The starting design is a 65-residue minibinder that lays its second and third helices against the target, Stress-response A/B barrel domain-containing protein.

Target sequence: MIRHVVFFSARDRADYDRIHDGLSLLAQIPHHRHFELGRNLQGDMISDAPVDIVVYAEFEDEAALAAYKAHPLYEESIRRVRPLRDQRIAADFTAS

Starting binder sequence: QLPSIEEVINTGRARLEYIYEKTGKLDADSVDDAYDWYYKNYGKYVKEETLNEAFDILLEIKKSQ

This is the structural model for those sequences.
Amino acid sequence: MIRHVVFFSARDRADYDRIHDGLSLLAQIPHHRHFELGRNLQGDMISDAPVDIVVYAEFEDEAALAAYKAHPLYEESIRRVRPLRDQRIAADFTAS
Amino acid sequence: QLPSIEEVINTGRARLEYIYEKTGKLDADSVDDAYDWYYKNYGKYVKEETLNEAFDILLEIKKSQ
Repeated sequence: MIRHVVFFSARDRADYDRIHDGLSLLAQIPHHRHFELGRNLQGDMISDAPVDIVVYAEFEDEAALAAYKAHPLYEESIRRVRPLRDQRIAADFTAS
Repeated sequence: QLPSIEEVINTGRARLEYIYEKTGKLDADSVDDAYDWYYKNYGKYVKEETLNEAFDILLEIKKSQ
């Protein structure tokens, strides 16, 4: 099982909802075992890194993750979000 | 003079070749990374609509590979 985490920041705070809506397309892609889209609670006081929206997804294996990224809705989500987001930071790790 | 869509596509393609050489991967995330790189280096010198159109084209080219 692969855990997929992606952090996004907005170039302009007025675009938070547009970024969120663009990322919501990812929920409709069939290859994930679990999908959540959330707004950062902004509770961490140690890091200065701007993180506004978080995508969390789970995949059975790397082939499922690759199929998810190859889906037309993944490309459409990128097209909608890329002009609005500033940072995108991603990590994938194996579930223990 | 603002760059033409063809100039943006050519610069973006060169960046994608660099990413492929470095990582061995050329996927939708690669195109997104090249967009971000282009925006950070040249964004104030290009119309946003030209940038978006050029990188939609690059995404379609990647799909044919």

The target's site is largely helical and rich in positive charge. From the binder's second helix, D29 pairs with target K69 and R88, while D32 and D36 meet target R85. From the third, E48 pairs with target R11, D56 with target R82, and K62 and K63 with target E75. All structures and effects on binding described here are a model's predictions, presumably reasonable but not measured. Each candidate adds substitutions to the baseline, the best binder so far, and is compared with it.

The first candidate is Y35F+D56S. Binder Y35 rests against target R82 and P83, while D56 lies against R79 and forms a salt bridge with R82. The modelled interaction gets much weaker. F35 touches only R82, S56 hardly reaches either arginine, and binder N52 loses its backbone hydrogen bond with R82. A new salt bridge from binder E60 to R79 apparently cannot make up for these losses.

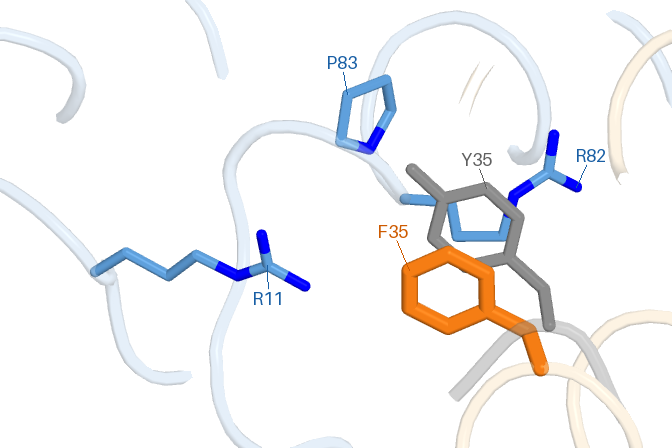
Y35F near target R11, R82 and P83, with the old side chain gray, the new one orange and target residues blue. Throughout, dashed lines are the polar contacts of just the one model drawn; the discussion ignores those that don't recur across predictions.

D29M+D36W replaces two acids: D29, which pairs with target K69 and R88 and hydrogen-bonds to Y74, and D36, which pairs with R85. Predicted affinity is far lower, and the model cannot place the binder reliably. Hydrophobic side chains probably leave these positive target groups without partners.

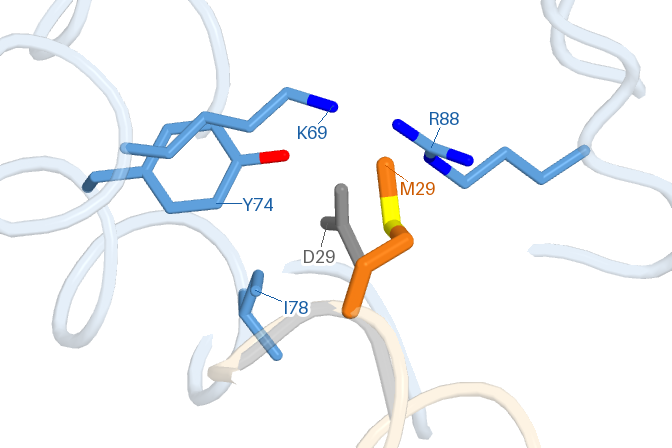
D29M, overlaid on the baseline's pose, with target K69, Y74, I78 and R88.

D29E alone lengthens the acid that meets target K69, Y74 and R88 by one methylene. This candidate ranks far lower, with no trustworthy bound arrangement. Since the charge is unchanged, the position seems to depend on aspartate's exact reach.

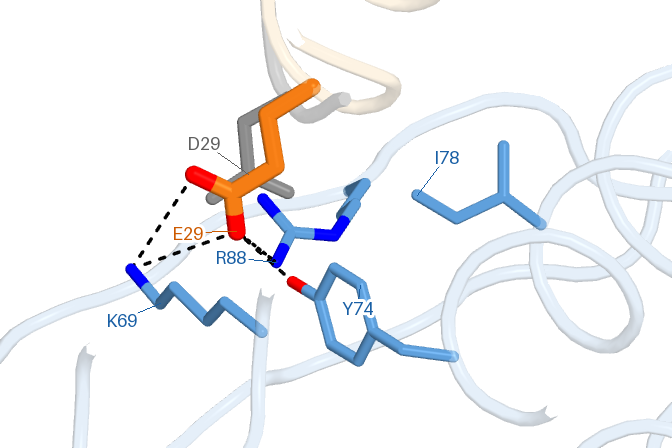
D29E beside target K69, Y74, I78 and R88.

In D32L+L59E, the outgoing aspartate touches target I78 and pairs with R85, and the outgoing leucine lies against target E75. The modelled interaction weakens greatly, and the binder's position becomes uncertain. Removing an arginine's partner and putting an acid beside E75 could each be responsible.

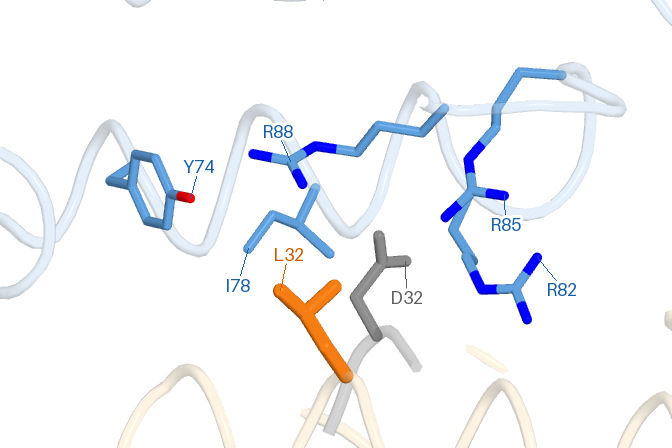
D32L among target Y74, I78, R82, R85 and R88.

D56R reverses the charge of the binder residue that touches target R79 and pairs with R82. Predicted affinity falls sharply, and no dependable complex emerges. Repulsion from the target arginines is a likely cause. Together with the earlier serine, this suggests that the position needs its negative charge.

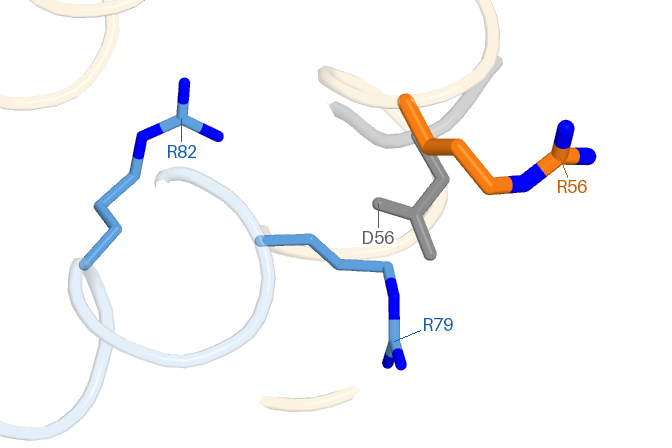
D56R next to target R79 and R82.

Y35N puts a small amide in place of the ring resting on target R82 and P83. It ranks much lower, without a convincing placement on the target. Asparagine probably offers too little surface to cover the proline and the arginine's long side chain.

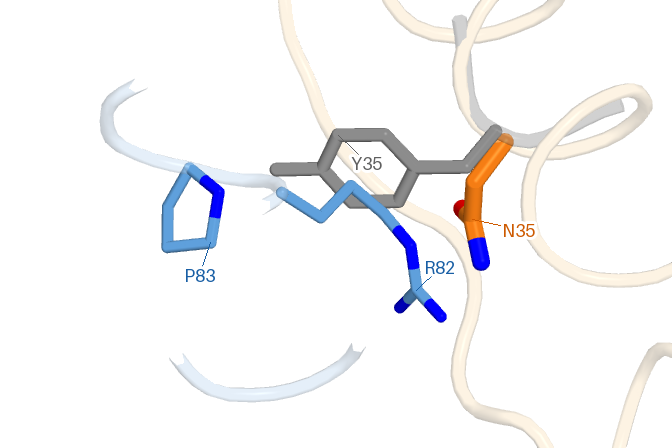
Y35N with target R82 and P83.

K62R exchanges the lysine paired with target E75 for another base. The modelled interaction gets stronger, and this becomes the baseline. R62 keeps the salt bridge, and binder Y35 gains a hydrogen bond to target R11, although D32, Y35 and L59 slip away from target I78, P83 and E75, respectively. Arginine's broad guanidinium group may hold the carboxylate better than lysine's amine does.

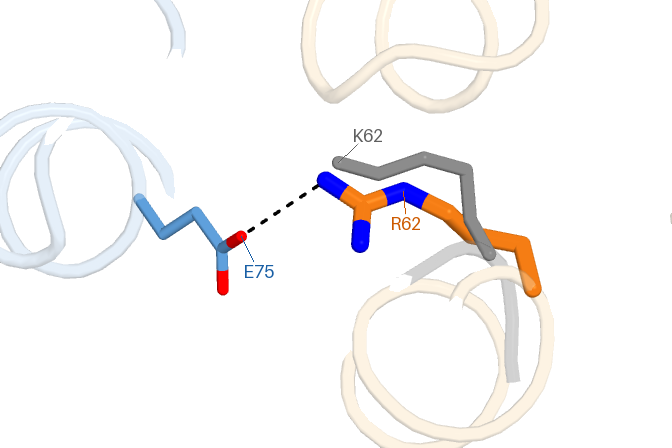
K62R facing target E75.

Next comes D29P+L59V. Binder D29 still engages target K69, Y74 and R88, while L59 now lies against R79. Predicted affinity is much lower, and the docking is unreliable. Proline removes the charge and may distort the helix, while valine has less reach than leucine.

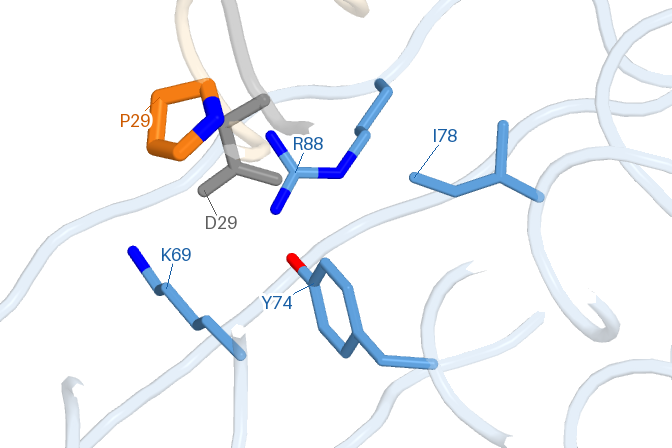
D29P, superimposed on the baseline's pose, with target K69, Y74, I78 and R88.

D29M+D32E alters the acid paired with target K69 and R88 and the one paired with R85. The candidate ranks far below the baseline, and the model settles on no clear binding mode. Every replacement of D29 has gone this way, so methionine is the likelier cause, though the pair cannot be separated here.

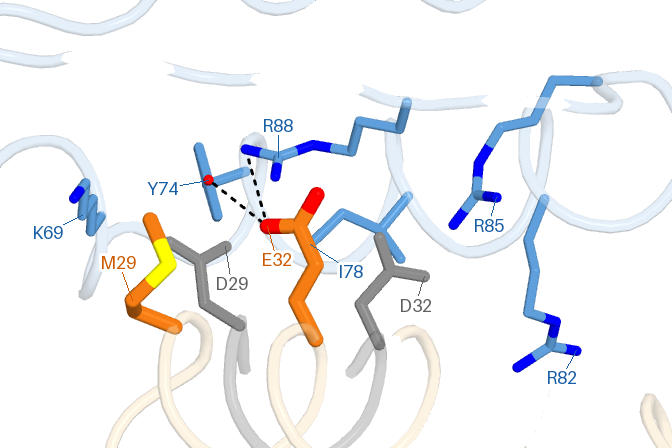
D29M+D32E with target K69, Y74, I78, R82, R85 and R88.

Y39Q+F55M removes two binder rings, Y39 lying against target R11 and F55 only grazing R82. The modelled interaction is weaker. Q39 scarcely reaches R11, and M55 stays as marginal as its predecessor. Lost contact with R11 is a plausible reason, although the methionine could also affect the binder's own packing.

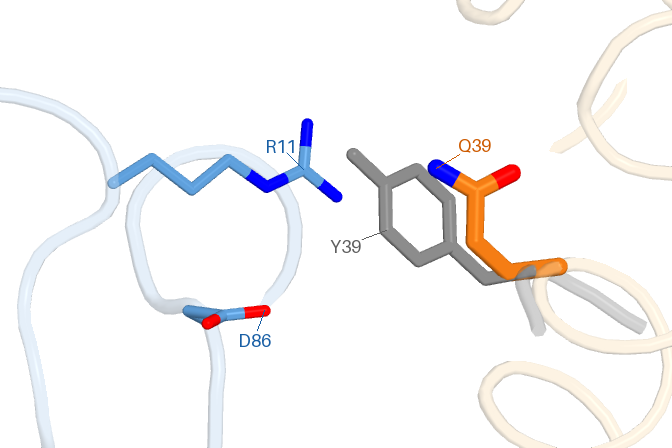
Y39Q near target R11 and D86.

Y39R+E48Y changes two neighbors of target R11: the tyrosine resting on it and the glutamate paired with it. Predicted affinity is higher, and both substitutions join the baseline. R39 forms a salt bridge with target D86 and hydrogen-bonds to its backbone, despite sitting near the like-charged R85. Y48 covers target R11 and P83 and hydrogen-bonds to the P83 backbone. Binder D32 also gains a salt bridge with R82, while Y35 loses its hydrogen bond to R11. The pair may work by sharing roles, with one supplying a ring for R11 as the other turns to D86.

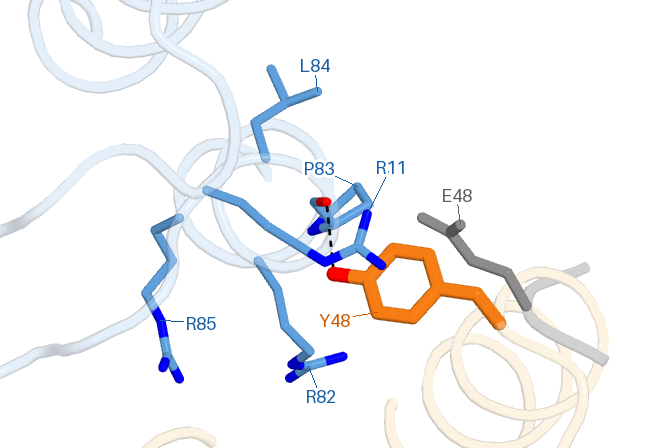
E48Y with target R11, R82, P83, L84 and R85.

V31E+Y48E replaces a valine at the fringe of target R82 and the tyrosine covering R11 and P83. The modelled interaction becomes far weaker. E31 remains peripheral and E48 regains its salt bridge with R11, but binder R39 now crowds that positive residue and loses its hydrogen bond to the D86 backbone. Binder K63 also lets go of E75. This suggests that R39 benefits from Y48, though placing a charge at position 31 may carry its own cost.

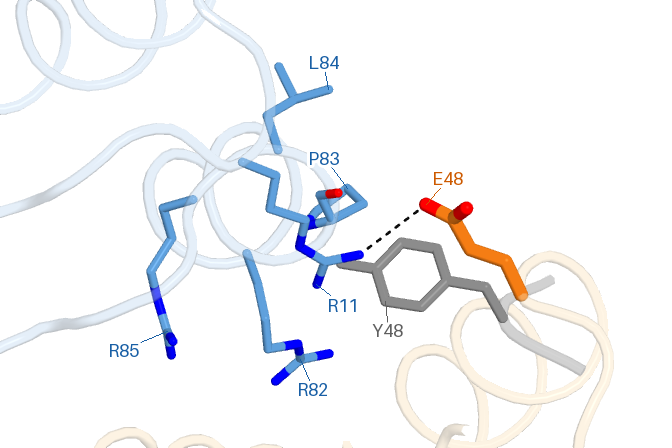
Y48E beside target R11, R82, P83, L84 and R85.

S4T+D32E changes a loop serine with no lasting target contact and the aspartate now paired with target R82 and R85. It ranks higher, so both substitutions are carried forward. E32 keeps those salt bridges and also lies against I78 and R82. Binder R39, F55 and L59 settle against target D86, R82 and I78, respectively. Glutamate's extra methylene plausibly fills space while preserving the charge. T4 still makes no consistent contact, but an indirect contribution cannot be excluded.

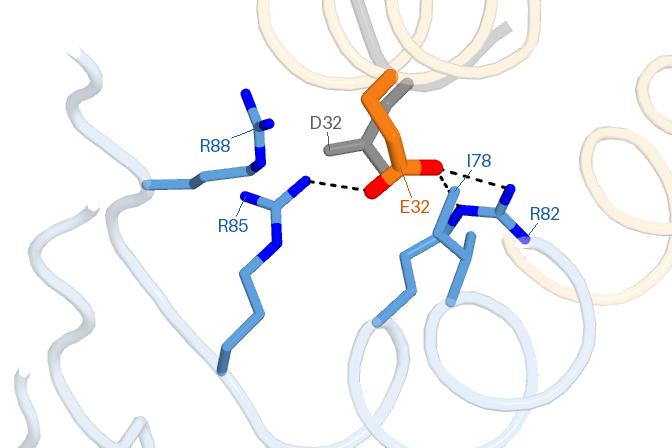
D32E among target I78, R82, R85 and R88.

A28T enlarges the alanine sitting against target Y74. Predicted affinity is lower. T28 touches I78 as well as Y74, but binder F55 and L59 lose their hold on target R82 and I78. The branched side chain may prop the surfaces apart, showing how an added contact can cost others.

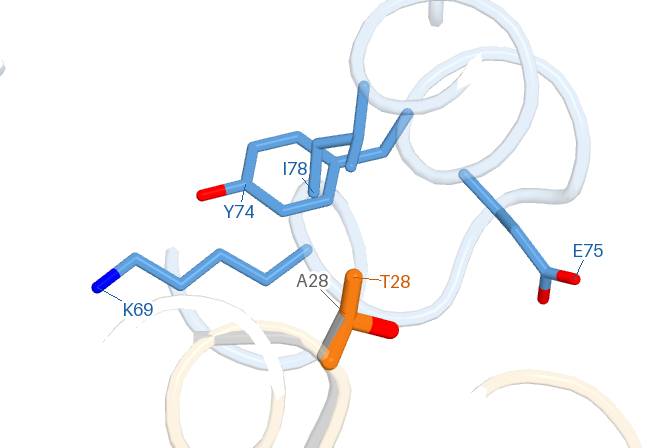
A28T with target K69, Y74, E75 and I78.

In Y35F+L59M, the tyrosine being replaced lies against target R82 and R85, and the leucine against E75, I78 and R79. Predicted affinity is essentially unchanged, and the baseline stays. F35 retains R82, M59 retains E75 and I78, and binder Y48 shifts its hydrogen bond from the P83 backbone to that of R82. Binder F55 and E60 lose their contacts with R82 and R79. Keeping a ring and a long hydrophobic side chain seems sufficient, which points to D56S as the main liability in the first candidate, albeit on a different baseline.

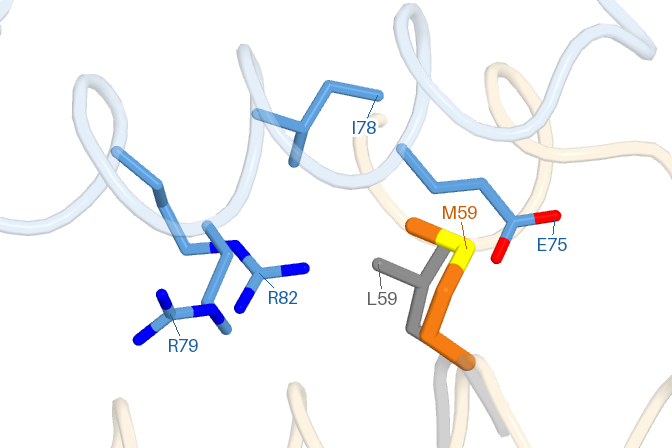
L59M beside target E75, I78, R79 and R82.

D36E+L59I lengthens the acid paired with target R85 and reshapes the residue resting on E75, I78 and R79. This candidate ranks lower. E36 keeps its salt bridge, but I59 misses I78. Binder A28 and Y48 pick up contacts with E75 and the R82 backbone, while D29 loses its salt bridge to R88, Y35 leaves R85, and R39 sits less snugly on D86. Either substitution could have shifted the fit.

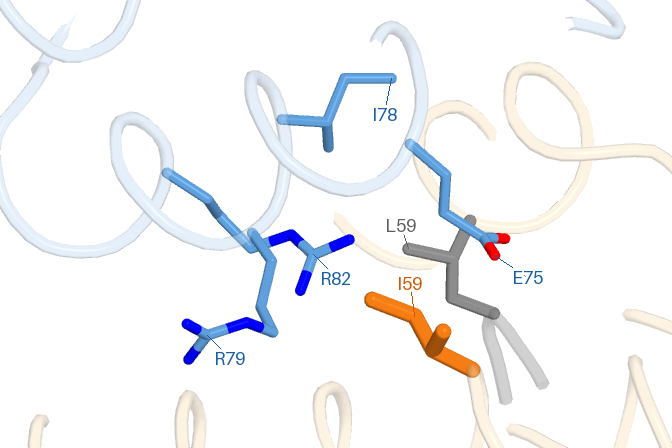
L59I with target E75, I78, R79 and R82.

The best design overall carries S4T+D32E+Y39R+E48Y+K62R. Its predicted affinity is far higher than that of the starting design, and its interface is modelled with confidence.

Final binder sequence: QLPTIEEVINTGRARLEYIYEKTGKLDADSVEDAYDWYRKNYGKYVKYETLNEAFDILLEIRKSQ

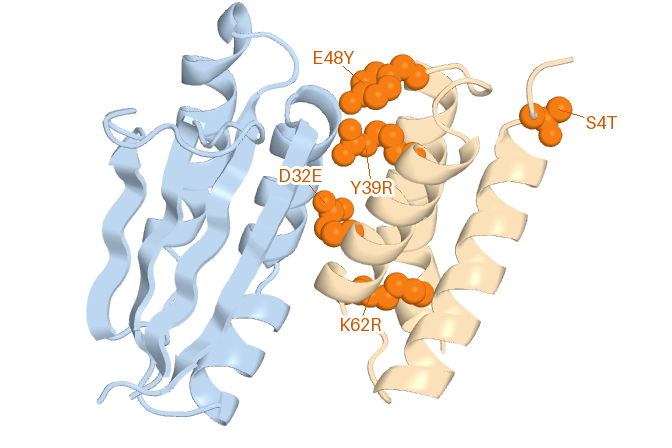
The final complex, with the target pale blue, the binder pale orange and side chains that differ from the start as orange spheres.

Against this target, the predictions favor acids of the right length facing the positive residues. That means aspartate at binder position 29 for K69, Y74 and R88, and aspartate at 56 for R82. The best design also has glutamate at 32 for R82 and R85 and aspartate at 36 for R85, although neither was tested alone. The target's own acids suit basic partners, with arginine at 62 and lysine at 63 for E75, and arginine at 39 for D86, accompanied by tyrosine at 48 over R11 and P83.

Around these charges, the model prefers an aromatic ring at binder position 35, a small alanine at 28, and leucine or perhaps methionine at 59 to reach target I78. It argues against replacing D29, even with glutamate, removing or reversing the charge at 56, shrinking 35 to a small polar residue, or adding branched bulk at 28.